Interviewer: The target is a transcriptional repressor from Acidimicrobiales, possibly one domain of it: MSGHPDHLDASAILARLRIDGARVTASRVAVVEELVGSPTHHLTASELLESLRVHRPGFQESTVYRTLDRLVEVGAVTRIEVDGGPAVFHLASAAHHHVVCERCGRVVGVPASLLDAVAARLRRDHGFELRADAVTLPGRCVDCETEHPADVGGHGAGG

The starting nanobody, numbered sequentially along its chain, is: QVQLQESGGGLVQAGGSLRLSCAVSGSSLSGYIMDWYRQAPGKQRELVASLYRGGTTRYADSVKGRFTITRDNAKNTVYLQMNSLKPEDTAVYYCHAIEDVDDDDDYAEQYWGQGTQVTVSS

Computed backbone of the complex, before any changes:
Amino acid sequence: MSGHPDHLDASAILARLRIDGARVTASRVAVVEELVGSPTHHLTASELLESLRVHRPGFQESTVYRTLDRLVEVGAVTRIEVDGGPAVFHLASAAHHHVVCERCGRVVGVPASLLDAVAARLRRDHGFELRADAVTLPGRCVDCETEHPADVGGHGAGG
Amino acid sequence: QVQLQESGGGLVQAGGSLRLSCAVSGSSLSGYIMDWYRQAPGKQRELVASLYRGGTTRYADSVKGRFTITRDNAKNTVYLQMNSLKPEDTAVYYCHAIEDVDDDDDYAEQYWGQGTQVTVSS
Repeated sequence: MSGHPDHLDASAILARLRIDGARVTASRVAVVEELVGSPTHHLTASELLESLRVHRPGFQESTVYRTLDRLVEVGAVTRIEVDGGPAVFHLASAAHHHVVCERCGRVVGVPASLLDAVAARLRRDHGFELRADAVTLPGRCVDCETEHPADVGGHGAGG
Repeated sequence: QVQLQESGGGLVQAGGSLRLSCAVSGSSLSGYIMDWYRQAPGKQRELVASLYRGGTTRYADSVKGRFTITRDNAKNTVYLQMNSLKPEDTAVYYCHAIEDVDDDDDYAEQYWGQGTQVTVSS
């Protein structure tokens, strides 16, 4: 029995859509193939639309949103909410945790194993079993820390 | 027959907040893409926010970060939370529902509310 790749391919994702009762139209195929073919496997809806429009200049924005939404429903994509910015859509077969910059909205994917030591310590020291399938960790990227160090305490913005 | 009833409009000072409600009757809202549109005097109606079946949201650039669309399936109601209101947000706001069809064709059934006036004074 040959092994399967560690990630969902386009045909597997399209099969999930069909089982959910969605029609597999040419436009939906284009969206799924573009997402699967992306180098990072996580994109905003705008980034995906821009990529699709390279070869399909009239591609409908509504089709991108509709398709991503259905992919979330069927579990093929995880929607990551970014405070103050657009949601990021991540392929479920490339399970990662994410680190989000609260200042600029930069999202970095990190290996799921990043939390293994934390999970071990939580189990050992606090009696908790951490269930971390795909966690989004807030923070501030190095570029925001180095460019605006005076802003950290100076503004006192509550908003 | 699907019917949409907006409420929560009114007069508010710039910088203030309002929450619009859209009660859906005649069908579950979960089968529809739910939208808010607005129309200012002398202008074309424009999309403000959309809420898709799976919870994905979409916002006009002019309202991103200030407006939030949400739903309550138990109450069959969609909300538009409007914060940091500006005089240019003054408009009639319309609730809109459209069937979630599998393609961008022309035949999805659509429903409109009667509209609720929002006026933001400077």

Designer: All structures here, and all judgments of whether binding rises, falls or holds, are computed rather than measured.

Interviewer: Before I order Y52F+T56D, does it hurt binding?

Designer: Yes, predicted binding suffers, and no reliable pose emerges. In the binder's CDR2 loop, Tyr52 rests against target Tyr65, Arg66 and Asp69, while Thr56 hydrogen-bonds to target Asp69 and Arg79. An aspartate beside Asp69 may be repelled, though Tyr52 also loses its hydroxyl in this step.

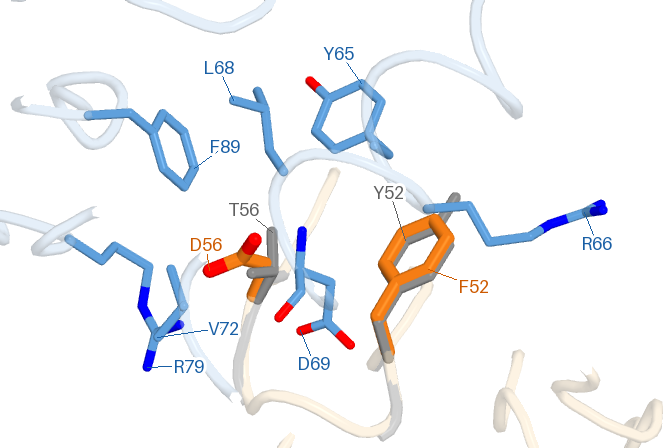
Y52F+T56D on the baseline pose near target Tyr65, Asp69 and Arg79, with old side chains gray, new ones orange and target residues blue. Here and below, any dashes link polar atoms that lie close in one sampled model; the discussion ignores those that don't recur across predictions.

Interviewer: Is binding gained or reduced with T57M+D104Y?

Designer: Reduced, in the prediction, and the placement becomes uncertain. Binder Thr57 only grazes target Tyr65, whereas Asp104 touches target Gln60 and hydrogen-bonds to Thr63. Either larger side chain could fit poorly.

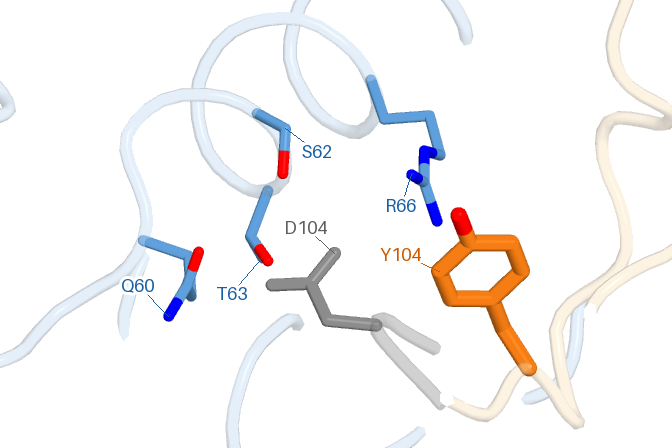
D104Y on the baseline pose, near target Gln60 and Thr63.

Interviewer: What's the verdict on D103A?

Designer: Unfavourable, with weaker predicted binding and no dependable pose. Binder Asp103 only brushes target Thr25 and Arg66, so its value may lie in longer-range attraction to the arginine.

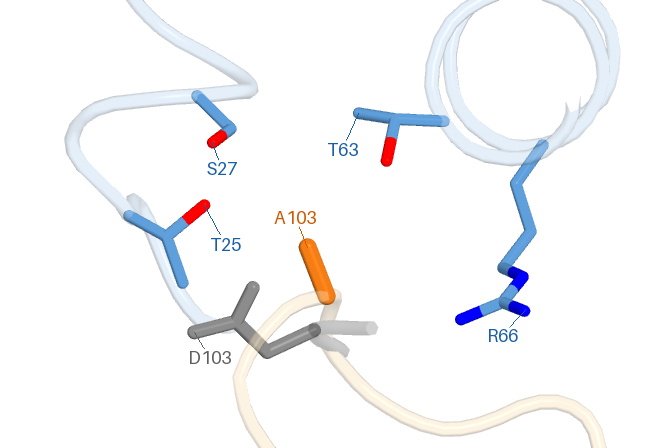
D103A on the baseline pose, near target Thr25 and Arg66.

Interviewer: Would R58G bind less well than the baseline?

Designer: Yes, less well as modelled, with no clear docking. Binder Arg58 lies against target Tyr65 and forms a salt bridge with Glu61. Glycine has no side chain to do either.

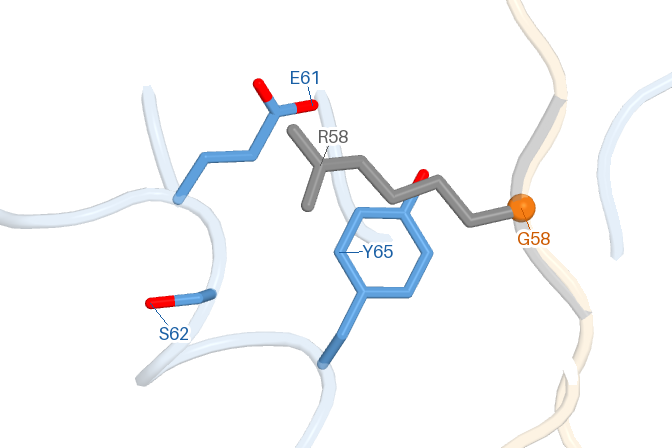
R58G on the baseline pose, near target Glu61 and Tyr65.

Interviewer: Does G54A+V101Y strengthen or weaken the complex?

Designer: It greatly strengthens the predicted complex and becomes the baseline. Binder Ala54 keeps the backbone hydrogen bonds to target Asp69 and Arg79 and adds packing against Asp69, Val72 and Glu73. Binder Tyr101 packs against and hydrogen-bonds to target Arg66, which valine hardly reached. Either could supply the gain.

The binder's CDR3 loop also changes partners. Its Asp100 and Asp103 gain salt bridges to target Arg70 and Arg66 respectively, while its Asp102 loses one to Arg70 and its Asp104 loses the bond to target Thr63.

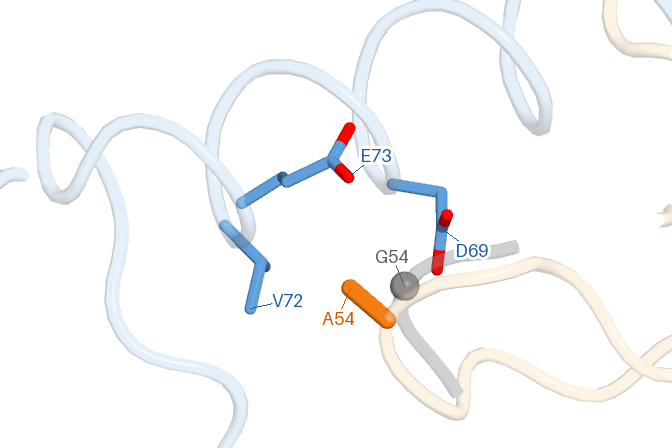
G54A beside target Asp69, Val72 and Glu73.

Interviewer: How would Y52N+D103N change the interaction?

Designer: It is predicted to weaken it sharply, leaving no trustworthy pose. The binder gives up both the Tyr52 ring and the charge pairing its Asp103 with target Arg66.

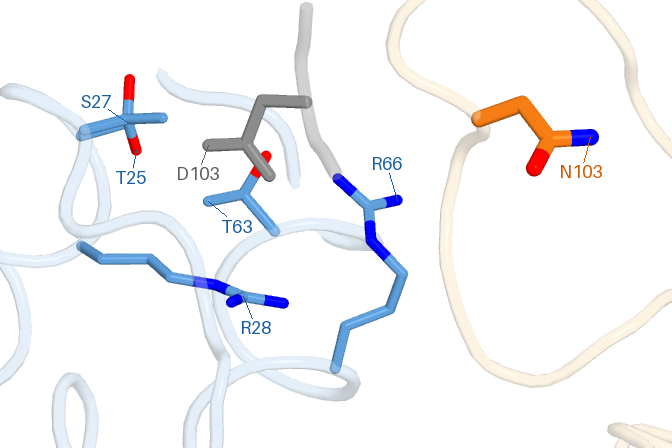
D103N on the baseline pose, near target Thr63 and Arg66.

Interviewer: Before D105E goes on the order sheet, does it hurt binding?

Designer: No, it is predicted to help, and it joins the baseline. Neither residue holds a lasting target contact, and binder Arg58 stops touching target Ser62, so the contacts don't explain the gain.

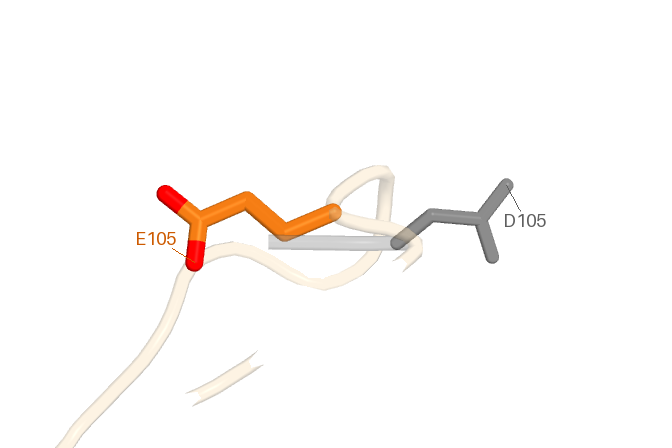
D105E, with no target residue close enough to draw.

Interviewer: Is binding gained or reduced with Y101F?

Designer: Neither; predicted binding is about the same, so the baseline keeps Tyr101. Phenylalanine still leans on target Arg66 but loses both hydrogen bonds to it, suggesting they add little.

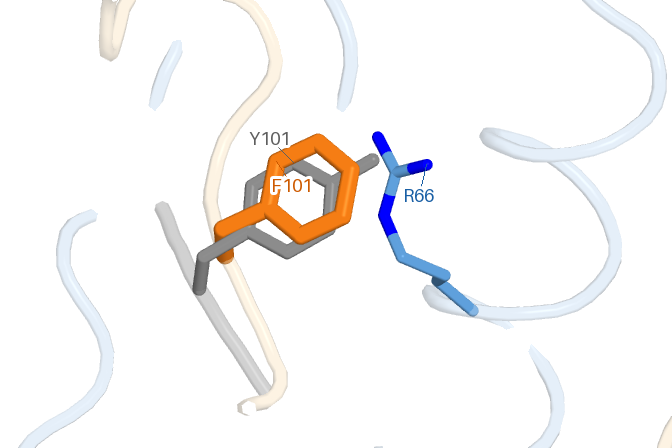
Y101F beside target Arg66.

Interviewer: What's the verdict on R53N+D100E?

Designer: Very unfavourable, with much weaker predicted binding and no settled pose. Asparagine cannot keep binder Arg53's salt bridge to target Glu73, although it removes a like charge near target Arg70. Glutamate preserves binder Asp100's charge, but its extra length may upset the bridges to target Arg28 and Arg70.

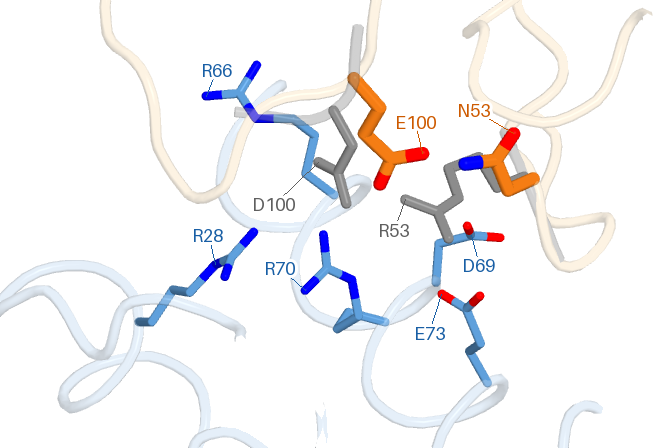
R53N+D100E near target Arg28, Arg70 and Glu73.

Interviewer: Would Y52N alone bind less well than the baseline?

Designer: Yes, far less well in the prediction, with its position unresolved. A small polar amide probably cannot replace the ring's broad contact with target Tyr65, Arg66 and Asp69. This replacement could account for the loss with Y52N+D103N by itself.

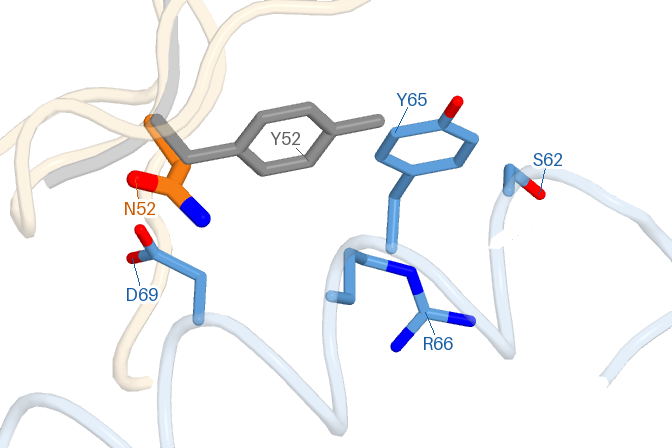
Y52N on the baseline pose, near target Tyr65, Arg66 and Asp69.

Interviewer: Does Y52L+Y101F strengthen or weaken the complex?

Designer: It weakens the modelled complex. Binder Leu52 touches the same three target residues as tyrosine, but binder Thr56 loses contact with target Phe89. Since Y101F alone is neutral, leucine is the likelier cause, perhaps fitting the helix less well than a flat ring.

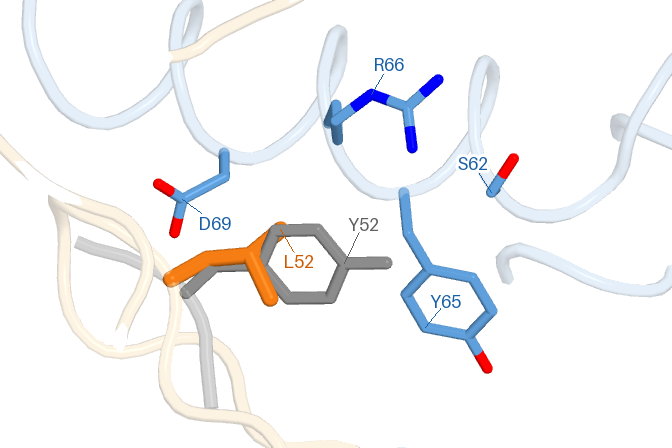
Y52L beside target Tyr65, Arg66 and Asp69.

Interviewer: How would Y52M+D104Q change the interaction?

Designer: It is expected to weaken it. Binder Met52 keeps tyrosine's partners, while position 104 trades contact with target Thr25 for a hydrogen bond to Ser27. Binder Asp102 also loses its bridge to target Arg28. The two replacements' effects can't be separated.

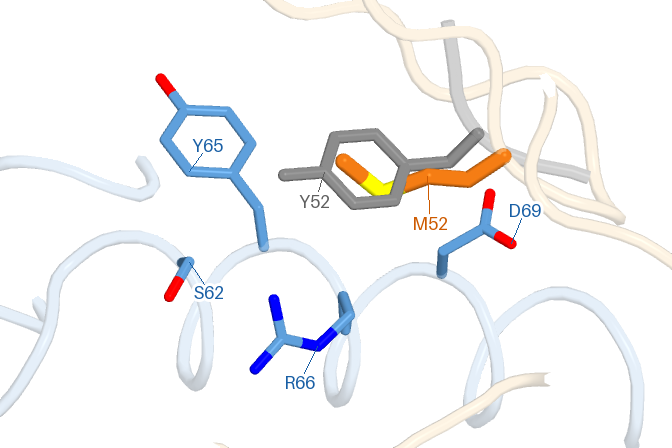
Y52M beside target Tyr65, Arg66 and Asp69.

Interviewer: Before I order I98E, does it hurt binding?

Designer: Yes, predicted binding suffers badly. Neither side chain steadily touches the target, and binder Tyr101's lost backbone bond to target Arg66 hardly explains so large a drop. A charge in place of a hydrophobic residue may disturb the base of CDR3.

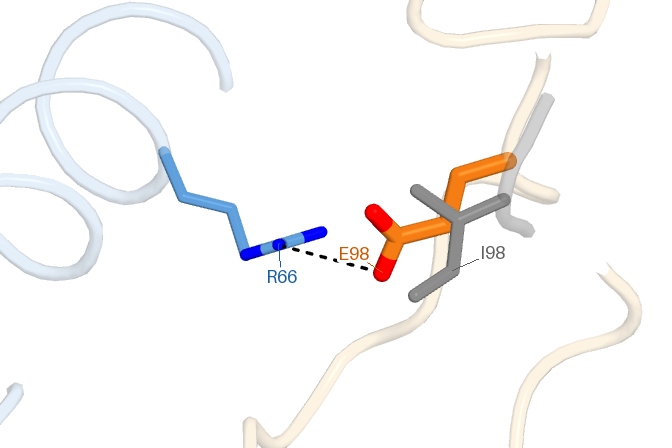
I98E near target Arg66.

Interviewer: Is binding gained or reduced with G55R+D104K?

Designer: Greatly reduced, as computed, with no convincing pose. Binder Gly55 bonds to target Asp69 through its backbone, and arginine may crowd that turn. Binder Asp104 touches target Thr25, and lysine would bring positive charge toward an arginine-rich surface.

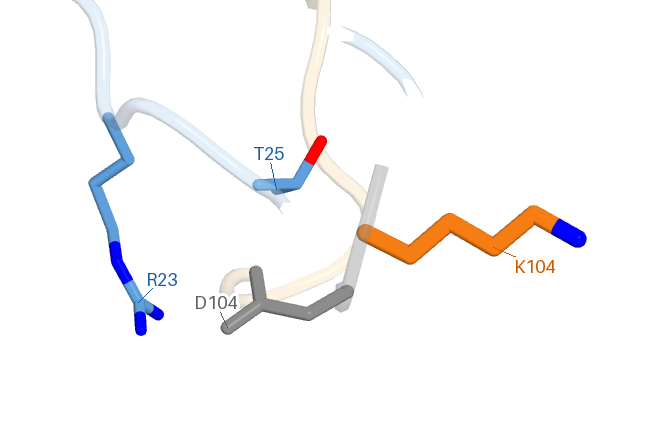
D104K on the baseline pose, near target Arg23 and Thr25.

Interviewer: What's the verdict on A54G+D104E?

Designer: Strongly unfavourable for predicted binding, and the pose is uncertain. Glycine removes the methyl that sits against target Asp69, Val72 and Glu73. That fits a role for binder Ala54 in the earlier gain, but the longer acid near target Thr25 may also matter.

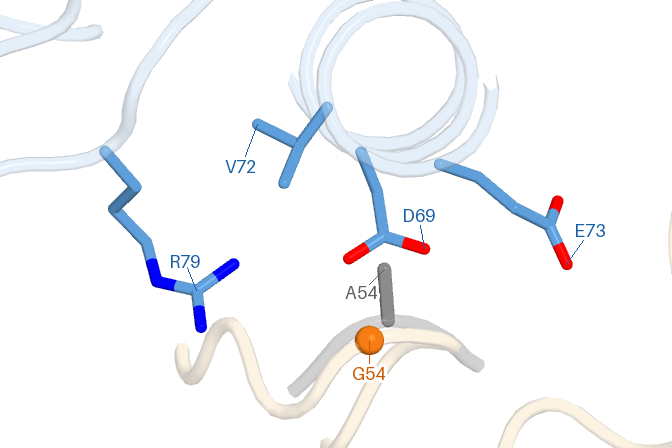
A54G on the baseline pose, near target Asp69, Val72 and Glu73.

Interviewer: Would D102Q+D104Q bind less well than the baseline?

Designer: Yes, much less well by prediction, with no reliable placement. The binder loses two negative charges, including the one pairing its Asp102 with target Arg28, which plausibly reduces attraction to this basic patch.

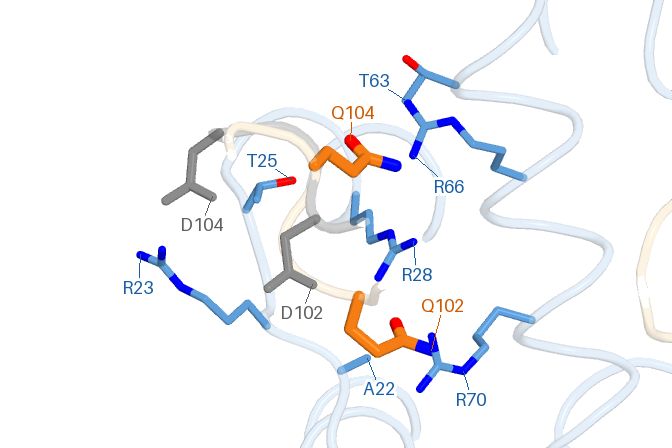
D102Q+D104Q on the baseline pose, near target Thr25 and Arg28.

Interviewer: Does Y101D+D102T strengthen or weaken the complex?

Designer: It does neither in the prediction, so the baseline stays. The bonds from these positions to target Arg66 and Arg28 disappear, and both new residues merely skim target Arg23. Binder Asp100 loses its bridge to target Arg70 but gains contact with Arg66. So binder Asp102 is replaceable here, perhaps because the loop keeps its net charge.

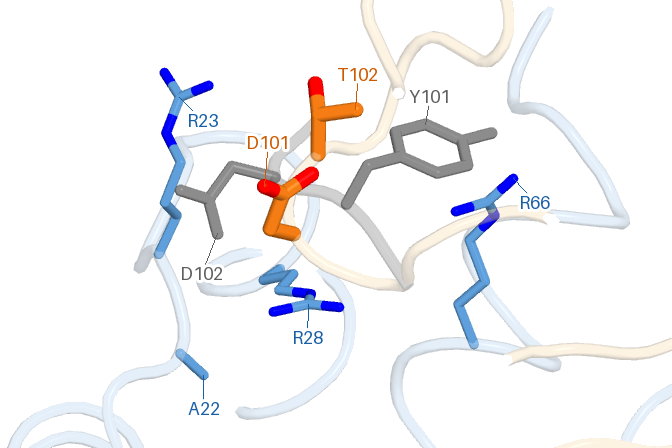
Y101D+D102T near target Arg23, Arg28 and Arg66.

Interviewer: How would Y101P+Y107N change the interaction?

Designer: It is predicted to strengthen it, and both replacements are kept. Binder Pro101 rests on target Arg66 without tyrosine's hydrogen bonds, and binder Arg58 regains contact with target Ser62. Position 107 has no lasting target contact before or after. Proline may stiffen the loop usefully, but neither replacement is tested alone.

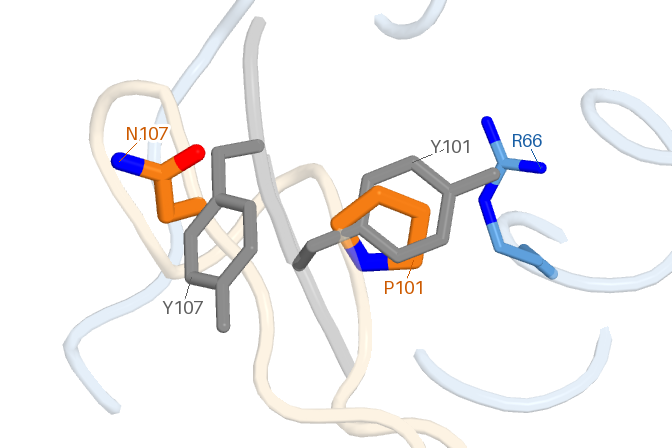
Y101P+Y107N with target Arg66.

Interviewer: Which design is best overall?

Designer: That one, carrying G54A+V101P+D105E+Y107N relative to the start and predicted to bind far better: QVQLQESGGGLVQAGGSLRLSCAVSGSSLSGYIMDWYRQAPGKQRELVASLYRAGTTRYADSVKGRFTITRDNAKNTVYLQMNSLKPEDTAVYYCHAIEDPDDDEDNAEQYWGQGTQVTVSS

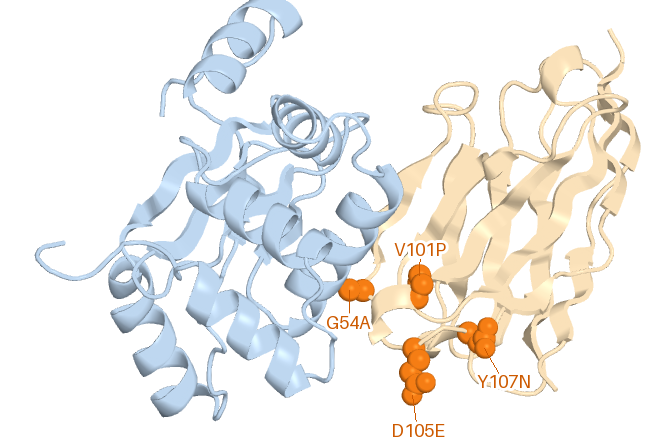
The whole final complex, with the target pale blue, the binder pale orange and side chains that differ from the start as orange spheres.

Interviewer: What does this target want from a binder?

Designer: The predictions favour a CDR2 fitted closely around target Asp69. On the binder, that means tyrosine at 52 for broad packing, probably alanine at 54, and Gly55 and Thr56 for hydrogen bonds. On either side, binder Arg53 and Arg58 pair with target Glu73 and Glu61. Of these positions, only 52 and 58 are supported by single replacements.

They also favour an acidic CDR3, where Asp100, Asp102 and Asp103 end up sharing salt bridges with target Arg28, Arg66 and Arg70. Binder position 101 is tolerant and seems not to need hydrogen bonds, with proline in the best design. Glutamate is preferred at 105 despite making no steady contact.

They argue against non-aromatic residues at 52, removing the side chain at 58, putting an acid at 98, or reducing CDR3's negative charge.